# Editing an antibody Fv against an Arcanobacterium YlxR family protein

The target is a YlxR family protein from Arcanobacterium, or possibly one domain of it. Its binding site spans several helices, short stretches of strand and the adjoining loops.

Target sequence: MCSSQCAPTREPVRTCVGCREKSTQRALIRLKLVAGQVMADNEGAIPGRGAWIHPVSSCYDIAQKRHAFARAFKTQSADTRAYAHWLNERGSQASTSHEGG

Starting Fv: VH: DVQLQESGPSLVKPSQTLSLTCSVTGDSITDDEWSWIRKFPGNRLEYMGYVDLDGDINYNPSLKSRISITRDTSKNQYYLDLNSVTTEDTATYYCANLMRFYWGQGTLVTVSA VL: DIVLTQSPATLSVTPGNSVSLSCRASQSVQLDLHWYQQKSHESPRLLIKFAFLLSSGIPSRFSGSGSGTDFTLSINSVETEDFGMYFCQQQEKKPRTFGGGTKLEIK

This is the structural model for those sequences.
Amino acid sequence: MCSSQCAPTREPVRTCVGCREKSTQRALIRLKLVAGQVMADNEGAIPGRGAWIHPVSSCYDIAQKRHAFARAFKTQSADTRAYAHWLNERGSQASTSHEGG
Amino acid sequence: DVQLQESGPSLVKPSQTLSLTCSVTGDSITDDEWSWIRKFPGNRLEYMGYVDLDGDINYNPSLKSRISITRDTSKNQYYLDLNSVTTEDTATYYCANLMRFYWGQGTLVTVSA
Amino acid sequence: DIVLTQSPATLSVTPGNSVSLSCRASQSVQLDLHWYQQKSHESPRLLIKFAFLLSSGIPSRFSGSGSGTDFTLSINSVETEDFGMYFCQQQEKKPRTFGGGTKLEIK
């Protein structure tokens, strides 16, 4: 990440709240908390840091086990059912694919 | 720097239990999923199972009747027991964290009379 | 169980040429498909995570593509150090599974 100037970040790197691997933002989805519901934030990045996750079942499952969603949003509990539904539906979406099937 | 190291016998007789230890340094086993994988002669890899941060277990159904994975959090170690082995269980056994992509060096276990 | 079928089983190539290795899943694994290289007497080395993300320290001549059921590992301008076994691995569905592997060898 750091270059000879150590100031600019041209390719944001985030940590997945599930697997804790660092990835570029292209590989991750931003999460938001809306009325107690964890949701995918598809509309684009808002300034500042957010919670980020690989949009795959393995990362969802371990994030649930470590209570990572509630911790990421600094709340006592977070309902993840909306995100889980979105994740199940994502497998058929073509709008974000850059690779032909 | 996370390191995983397998230890245990390199030779086991048929019908006995194969028992291996994975020693983990640089990370806590209470904080992730920790797996056993084996590679047979002929280069086929088989996922065997994992223990997770809560101590919950996931086993490959093909091994469920014979496999036991346990852990000792005070030693930061987790263990494989494979019961009733046959020569077909001859393989290189790896401990690994497949969520963070860490692998041990592997240990060859030969099952032979 | 999700079966990962890798093809070809063996691929002979002259150094400097480019190759593509196939991994096909019996059911969708979305992007939860990872590629490893394994040389004799070594542990698997992660090349590509989540179908297309190059792992740290891996040369840029390696790339991955695909999603769902059909995945490709590409090696542009194969070098002699690239010969060995290549495995795909999925963890979208339990149990986690590996492909049968592709052996990349010198022609």
């Amino acid at each position: 990440m750091c270059s000879s100037q150590c100031a600019p970040t041209r390719e944001p790197v985030r940590t997945c709240v599930g697997c804790r691997e660092k990835s570029t933002q292209r590989a991750l989805i931003r999460l938001k908390l809306v009325a107690g519901q964890v949701m995918a934030d598809n509309e684009g990045a808002i300034p500042g840091r957010g919670a980020w996750i690989h949009p795959v079942s393995s990362c969802y499952d371990i994030a649930q086990k470590r209570h990572a969603f509630a911790r990421a949003f600094k709340t006592q509990s977070a309902d993840t059912r909306a995100y889980a539904h979105w994740l199940n539906e994502r497998g058929s979406q073509a709008s974000t694919s850059h690779e032909g099937g | 720097d996370v390191q995983l190291q397998e230890s245990g016998p390199s030779l086991v007789k048929p019908s006995q239990t194969l028992s291996l230890t994975c020693s983990v340094t640089g990370d806590s086993i209470t904080d992730d999923e920790w797996s056993w994988i084996r590679k047979f002669p002929g280069n086929r890899l088989e996922y065997m199972g994992y223990v997770d941060l809560d101590g919950d277990i996931n086993y490959n159904p093909s091994l469920k009747s014979r496999i036991s994975i346990t852990r000792d959090t005070s030693k930061n170690q987790y263990y494989l027991d494979l019961n009733s082995v046959t020569t077909e269980d001859t393989a290189t056994y790896y401990c690994a964290n497949l969520m963070r992509f860490y692998w041990g060096q592997g240990t060859l276990v030969t099952v032979s009379a | 169980d999700i079966v990962l079928t890798q093809s070809p089983a063996t691929l002979s190539v002259t150094p400097g040429n480019s190759v593509s290795l196939s991994c096909r899943a019996s059911q969708s694994v979305q992007l939860d498909l990872h590629w490893y290289q394994q040389k004799s007497h070594e542990s698997p080395r992660l090349l590509i995570k989540f179908a297309f993300l190059l792992s740290s320290g891996i040369p840029s001549r390696f790339s991955g593509s695909g999603s769902g059921t059909d995945f490709t590992l590409s090696i542009n301008s194969v070098e002699t150090e690239d010969f060995g076994m290549y495995f795909c691995q999925q963890q979208e569905k339990k149990p986690r599974t590996f492909g049968g592997g592709t052996k990349l060898e010198i022609k």

All structures and effects described here are computational predictions, and none is measured. Numbering is sequential along each chain rather than by an antibody scheme. Binder residues carry the label VH or VL. Each round edits the current lead, initially the starting Fv, and is compared with it.

## The first and second CDRs

Round 1 tests VL S55A: a better binder, by prediction. Neither serine nor alanine at this CDR-L2 position holds a steady contact with the target, so the contacts do not explain the gain. The edit is carried forward.

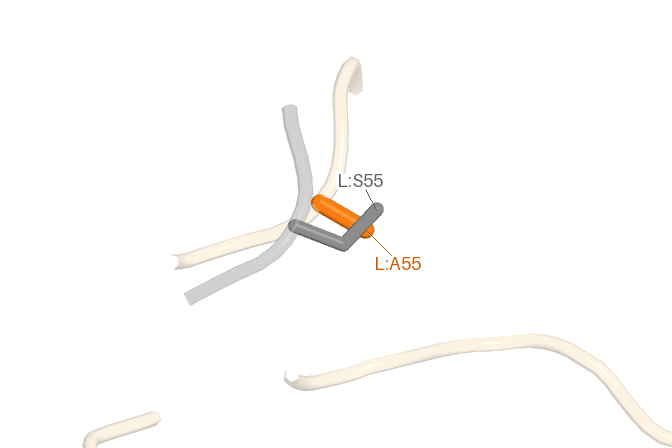
Close-up of VL S55A, with no target residue near enough to draw; close-ups show the old side chain in gray, the new one in orange and target residues in blue. Dashes in these pictures mark polar contacts in a single prediction; the text counts only contacts that most of the models share.

In round 2, the binder bearing VH L53W is predicted to underperform the current lead by a wide margin. The CDR-H2 leucine lies against target K65 and R66, whose long aliphatic stems can offer a nonpolar surface. With tryptophan the complex cannot be modelled reliably, perhaps because the ring is too bulky for that space.

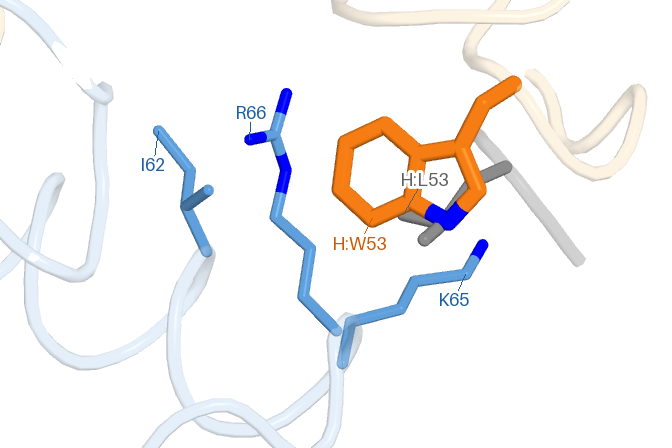
VH L53W with target I62, K65 and R66.

The computed outcome of VL L31Y, in round 3, is a large loss of binding. This CDR-L1 leucine only grazes target V56, yet the tyrosine variant has no dependable binding mode. So light a contact does little to explain the loss.

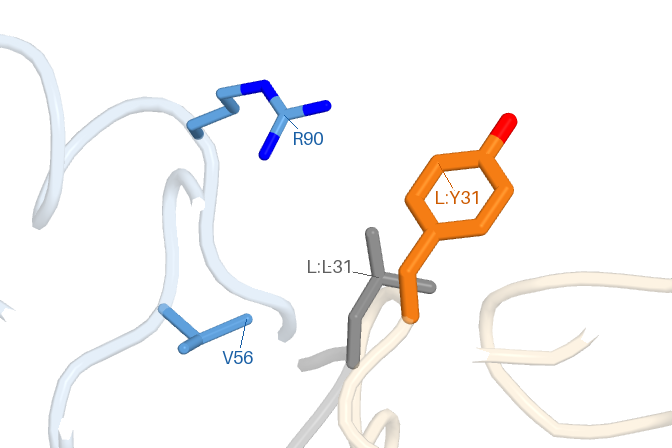
VL L31Y with target V56 and R90.

For predicted binding, VH D31Y in round 4 is very harmful. The CDR-H1 aspartate forms salt bridges with target R20 and R66 and a hydrogen bond to the R66 backbone. Tyrosine only rests against R20, suggesting that these arginines need a negative charge more than an aromatic surface.

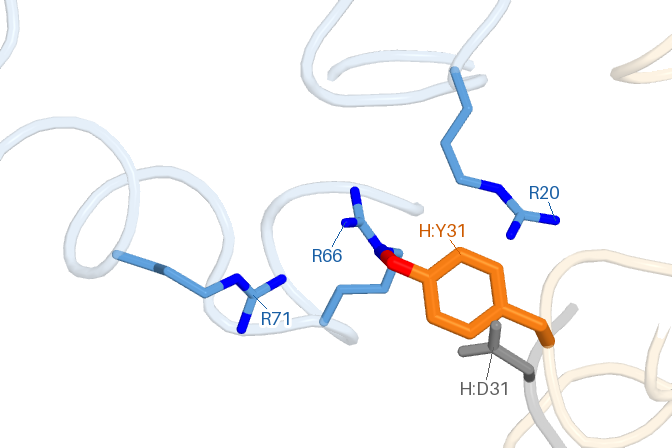
VH D31Y with target R20, R66 and R71.

Consider VL L31D in round 5. Relative to the current lead, the modelled affinity is sharply lowered. The Fv docks differently, and leucine's faint contact with target V56 gives way to a salt bridge with target R71, outside the original site. A new charge pair need not be an improvement when the whole complex rearranges.

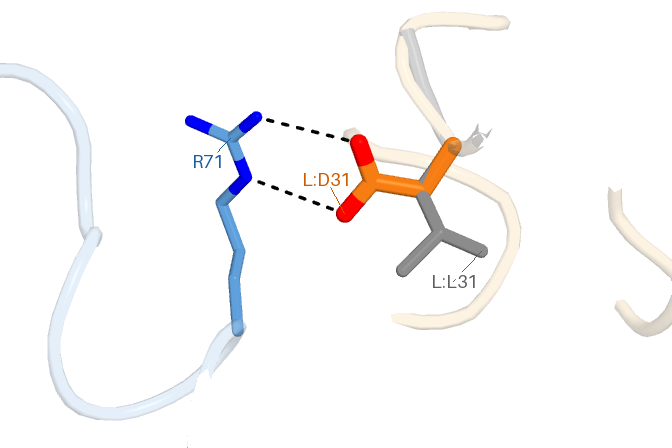
VL L31D with target R71, the old binder superposed on the new pose.

## The strand around target E21

Round 6 tests VL K49R: no predicted change in binding, so lysine stays. This framework lysine forms a salt bridge with target E21 and a hydrogen bond to the backbone of target K22. Arginine keeps the backbone bond and adds one to target S23, but the salt bridge disappears, as does the contact between VH F101 and E21. The gains and losses appear to cancel.

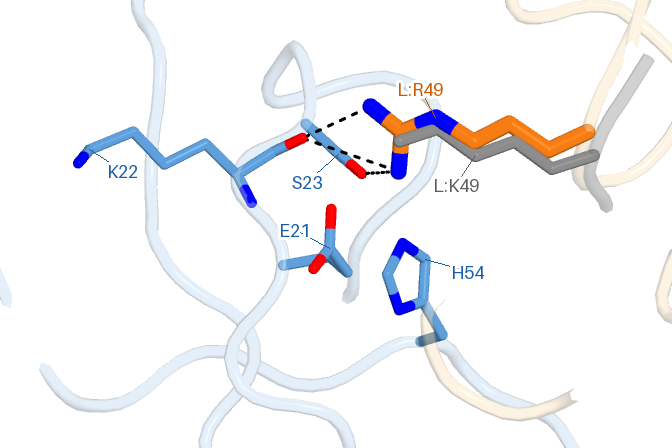
VL K49R with target E21, K22, S23 and H54.

In round 7, the binder bearing VH R100K is predicted to underperform the current lead. The CDR-H3 arginine both packs and pairs its charge with target E21, whereas lysine only packs. VL F50 gains contact with target V56, but VH D31 loses its backbone bond to target R66, and VH M99 and VH F101 lose contact with target S58 and E21, respectively. Arginine's longer reach and broad guanidinium group probably matter beyond its charge.

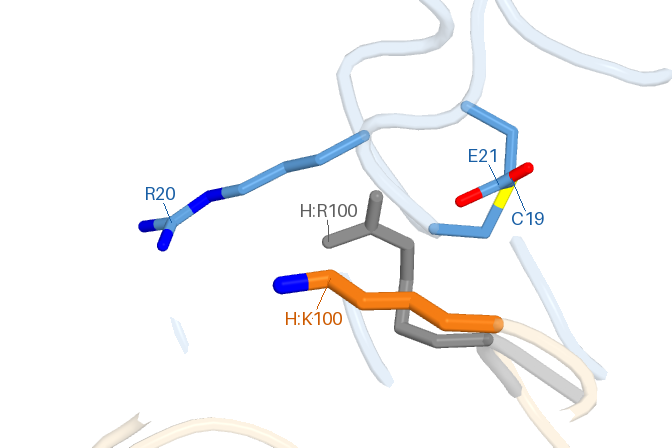
VH R100K with target C19, R20 and E21.

The computed outcome of VL K49N, in round 8, is a severe loss of binding. No reliable complex emerges once a short, neutral amide replaces the lysine that reaches target E21 and K22. Since arginine is tolerated without the salt bridge, the requirement may be a long, basic side chain able to reach the K22 backbone.

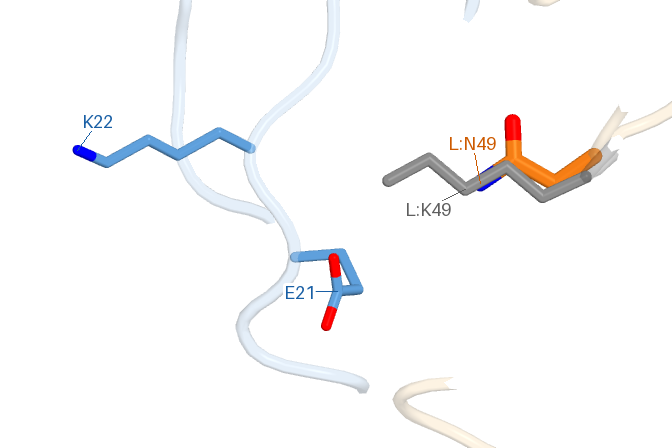
VL K49N with target E21 and K22.

## The segment from target V56 to S58

For predicted binding, VL D32S in round 9 is highly detrimental. The CDR-L1 aspartate sits against target V56 and hydrogen-bonds to target S58, while the serine variant cannot be placed with confidence. Serine is shorter and uncharged, and probably a poor substitute for a carboxylate at the start of this helix.

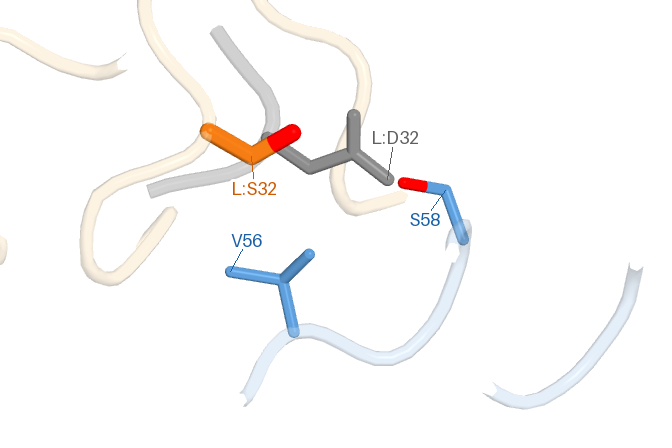
VL D32S with target V56 and S58.

Consider VL E92I in round 10. The expected affinity falls far below that of the current lead. The CDR-L3 glutamate contacts target V56 and S57, hydrogen-bonding to both the backbone and side chain of S57. An isoleucine side chain can make neither bond, and the variant yields no trustworthy pose.

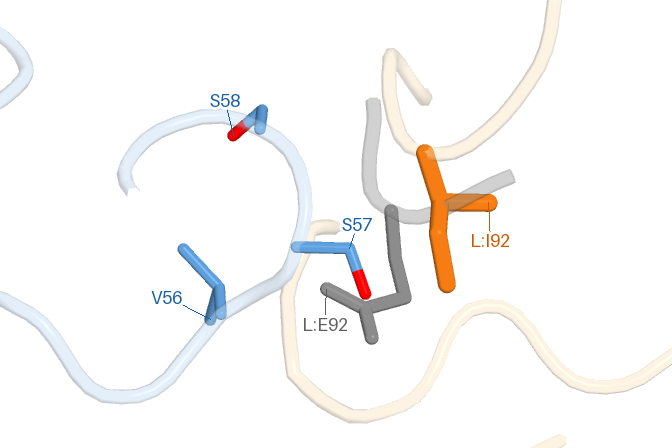
VL E92I with target V56, S57 and S58.

Round 11 tests VL E92Q: a far worse binder, by prediction. Glutamine keeps the length and polarity of the glutamate that bonds to target S57, yet the binding mode is again uncertain. Both replacements point to a need for the carboxylate itself, which suits the exposed backbone NH groups typical of a helix's amino terminus.

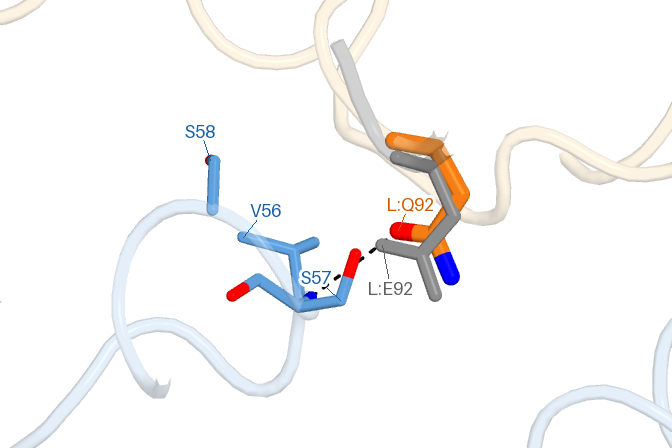
VL E92Q with target V56, S57 and S58.

## The helices bearing target K65 and R90

In round 12, the binder bearing VH D56S is predicted to fall short of the current lead. The aspartate belongs to an acidic CDR-H2 cluster around target K65, and serine reduces its salt bridge to a glancing contact. VH D52 gains packing against K65, but VH D54 loses its own salt bridge, the positively charged VL K94 now lies near K65, and VL L53 leaves target S23. The cluster appears to work as a unit.

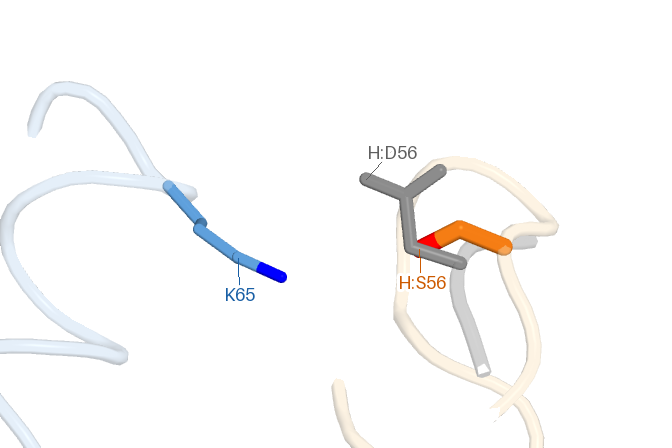
VH D56S with target K65.

The computed outcome of VL Q30L, in round 13, is a gain in binding. The CDR-L1 glutamine hydrogen-bonds to target R90 and touches target G91. Leucine gives up the bond but packs against target V56, R90 and G91. Covering this nonpolar patch is plausibly worth more than a hydrogen bond that water can replace. The edit joins VL S55A in the current lead.

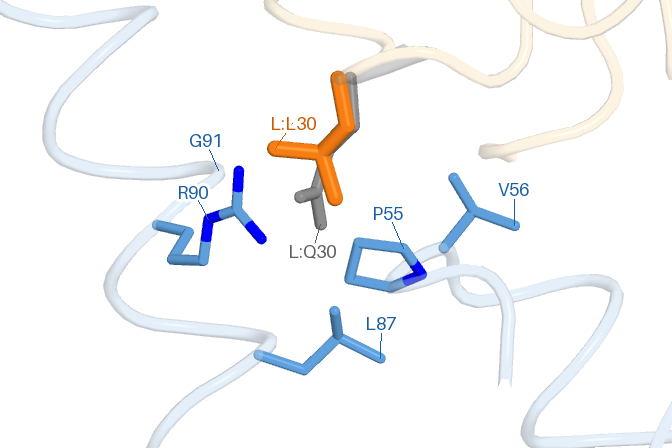
VL Q30L with target P55, V56, L87, R90 and G91.

## CDR-H3 and the VL loops

For predicted binding, VH F101M in round 14 is strongly unfavorable. The CDR-H3 phenylalanine lies against target E21, and with methionine there is no credible model of the complex. Losing that contact alone seems insufficient as a cause, since the VL K49R variant tolerates it. The rigid ring may also support the loop or the pairing of VH with VL.

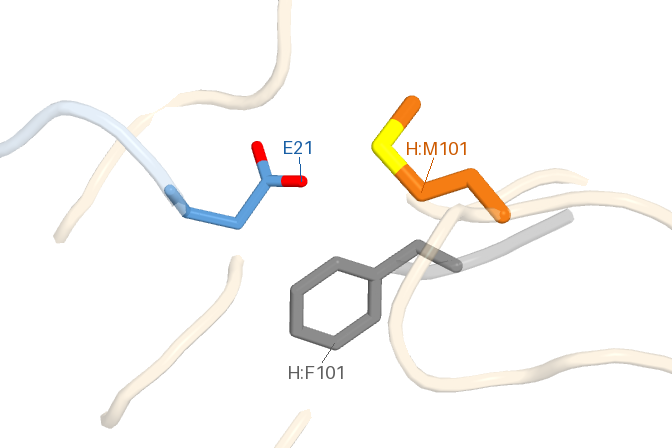
VH F101M with target E21.

Consider VL L53T in round 15. Relative to the current lead, the predicted affinity is raised. The CDR-L2 leucine contacts target S23 and A27, while threonine keeps only S23. Elsewhere, VH D31 regains salt bridges with target R20 and R66 that the preceding lead lacks, and VL L31 picks up target P55. The smaller side chain may let the whole Fv seat better, and the edit is kept.

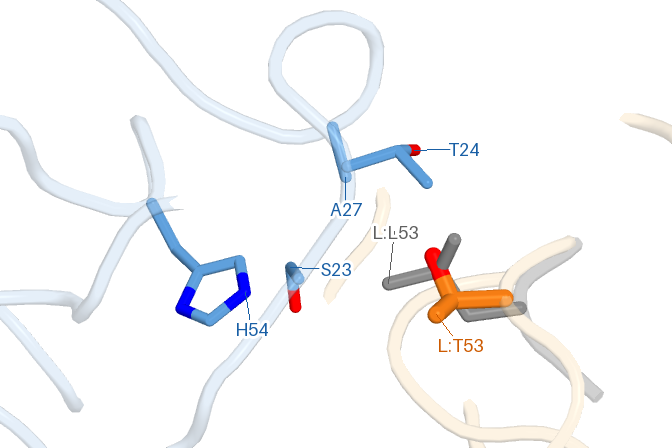
VL L53T with target S23, T24, A27 and H54.

Round 16 tests VL L31I: a much worse binder, by prediction. Leucine at this stage packs against target P55 and V56, whereas isoleucine ends up against target K65 and R66, implying a different docking. With tyrosine, aspartate and even an isomer all faring badly, leucine's particular shape may be what holds CDR-L1 in position.

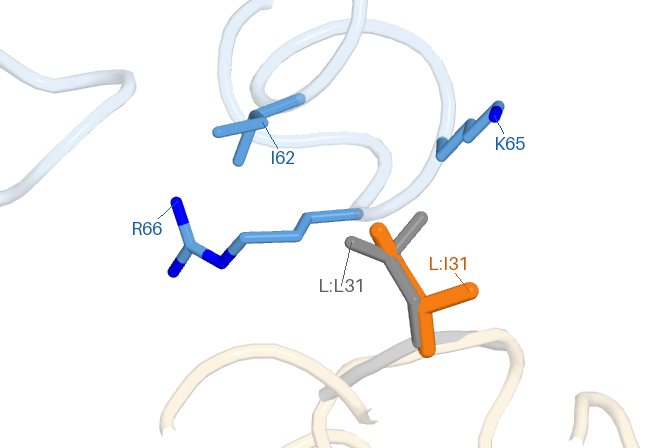
VL L31I with target I62, K65 and R66, the old binder superposed on the new pose.

## What the target wants from a binder

The best design overall is VL Q30L + VL L53T + VL S55A. It is predicted to bind far better than the starting Fv, and its interface is modelled with confidence.

Final Fv: VH: DVQLQESGPSLVKPSQTLSLTCSVTGDSITDDEWSWIRKFPGNRLEYMGYVDLDGDINYNPSLKSRISITRDTSKNQYYLDLNSVTTEDTATYYCANLMRFYWGQGTLVTVSA VL: DIVLTQSPATLSVTPGNSVSLSCRASQSVLLDLHWYQQKSHESPRLLIKFAFTLASGIPSRFSGSGSGTDFTLSINSVETEDFGMYFCQQQEKKPRTFGGGTKLEIK

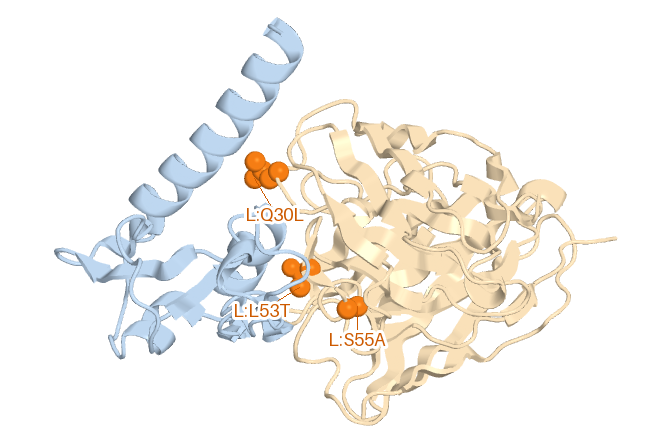
The final complex, with the target in pale blue, the binder in pale orange and side chains that differ from the start as orange spheres.

The predictions favor acidic side chains opposite the target's basic face: VH D31 for R20 and R66, and VH D56 for K65, alongside the untested VH D32, D52 and D54. They also favor carboxylates at VL D32 and VL E92, facing target S58 and S57. Around target E21 and K22, the preferred arrangement is arginine at VH 100, phenylalanine at VH 101, and lysine or arginine at VL 49.

Leucine is the favored side chain at VL 30 and VL 31, over the patch around target V56, and at VH 53, against target K65 and R66. The smaller threonine is preferred at VL 53, as is alanine at VL 55, although the latter has no evident role in contacting the target.

The predictions argue against neutralizing these charges, placing bulky aromatics at VH 53 or VL 31, and assuming that a similar side chain is safe. Glutamine at VL 92, lysine at VH 100 and isoleucine at VL 31 are all conservative edits, and all lower the computed affinity.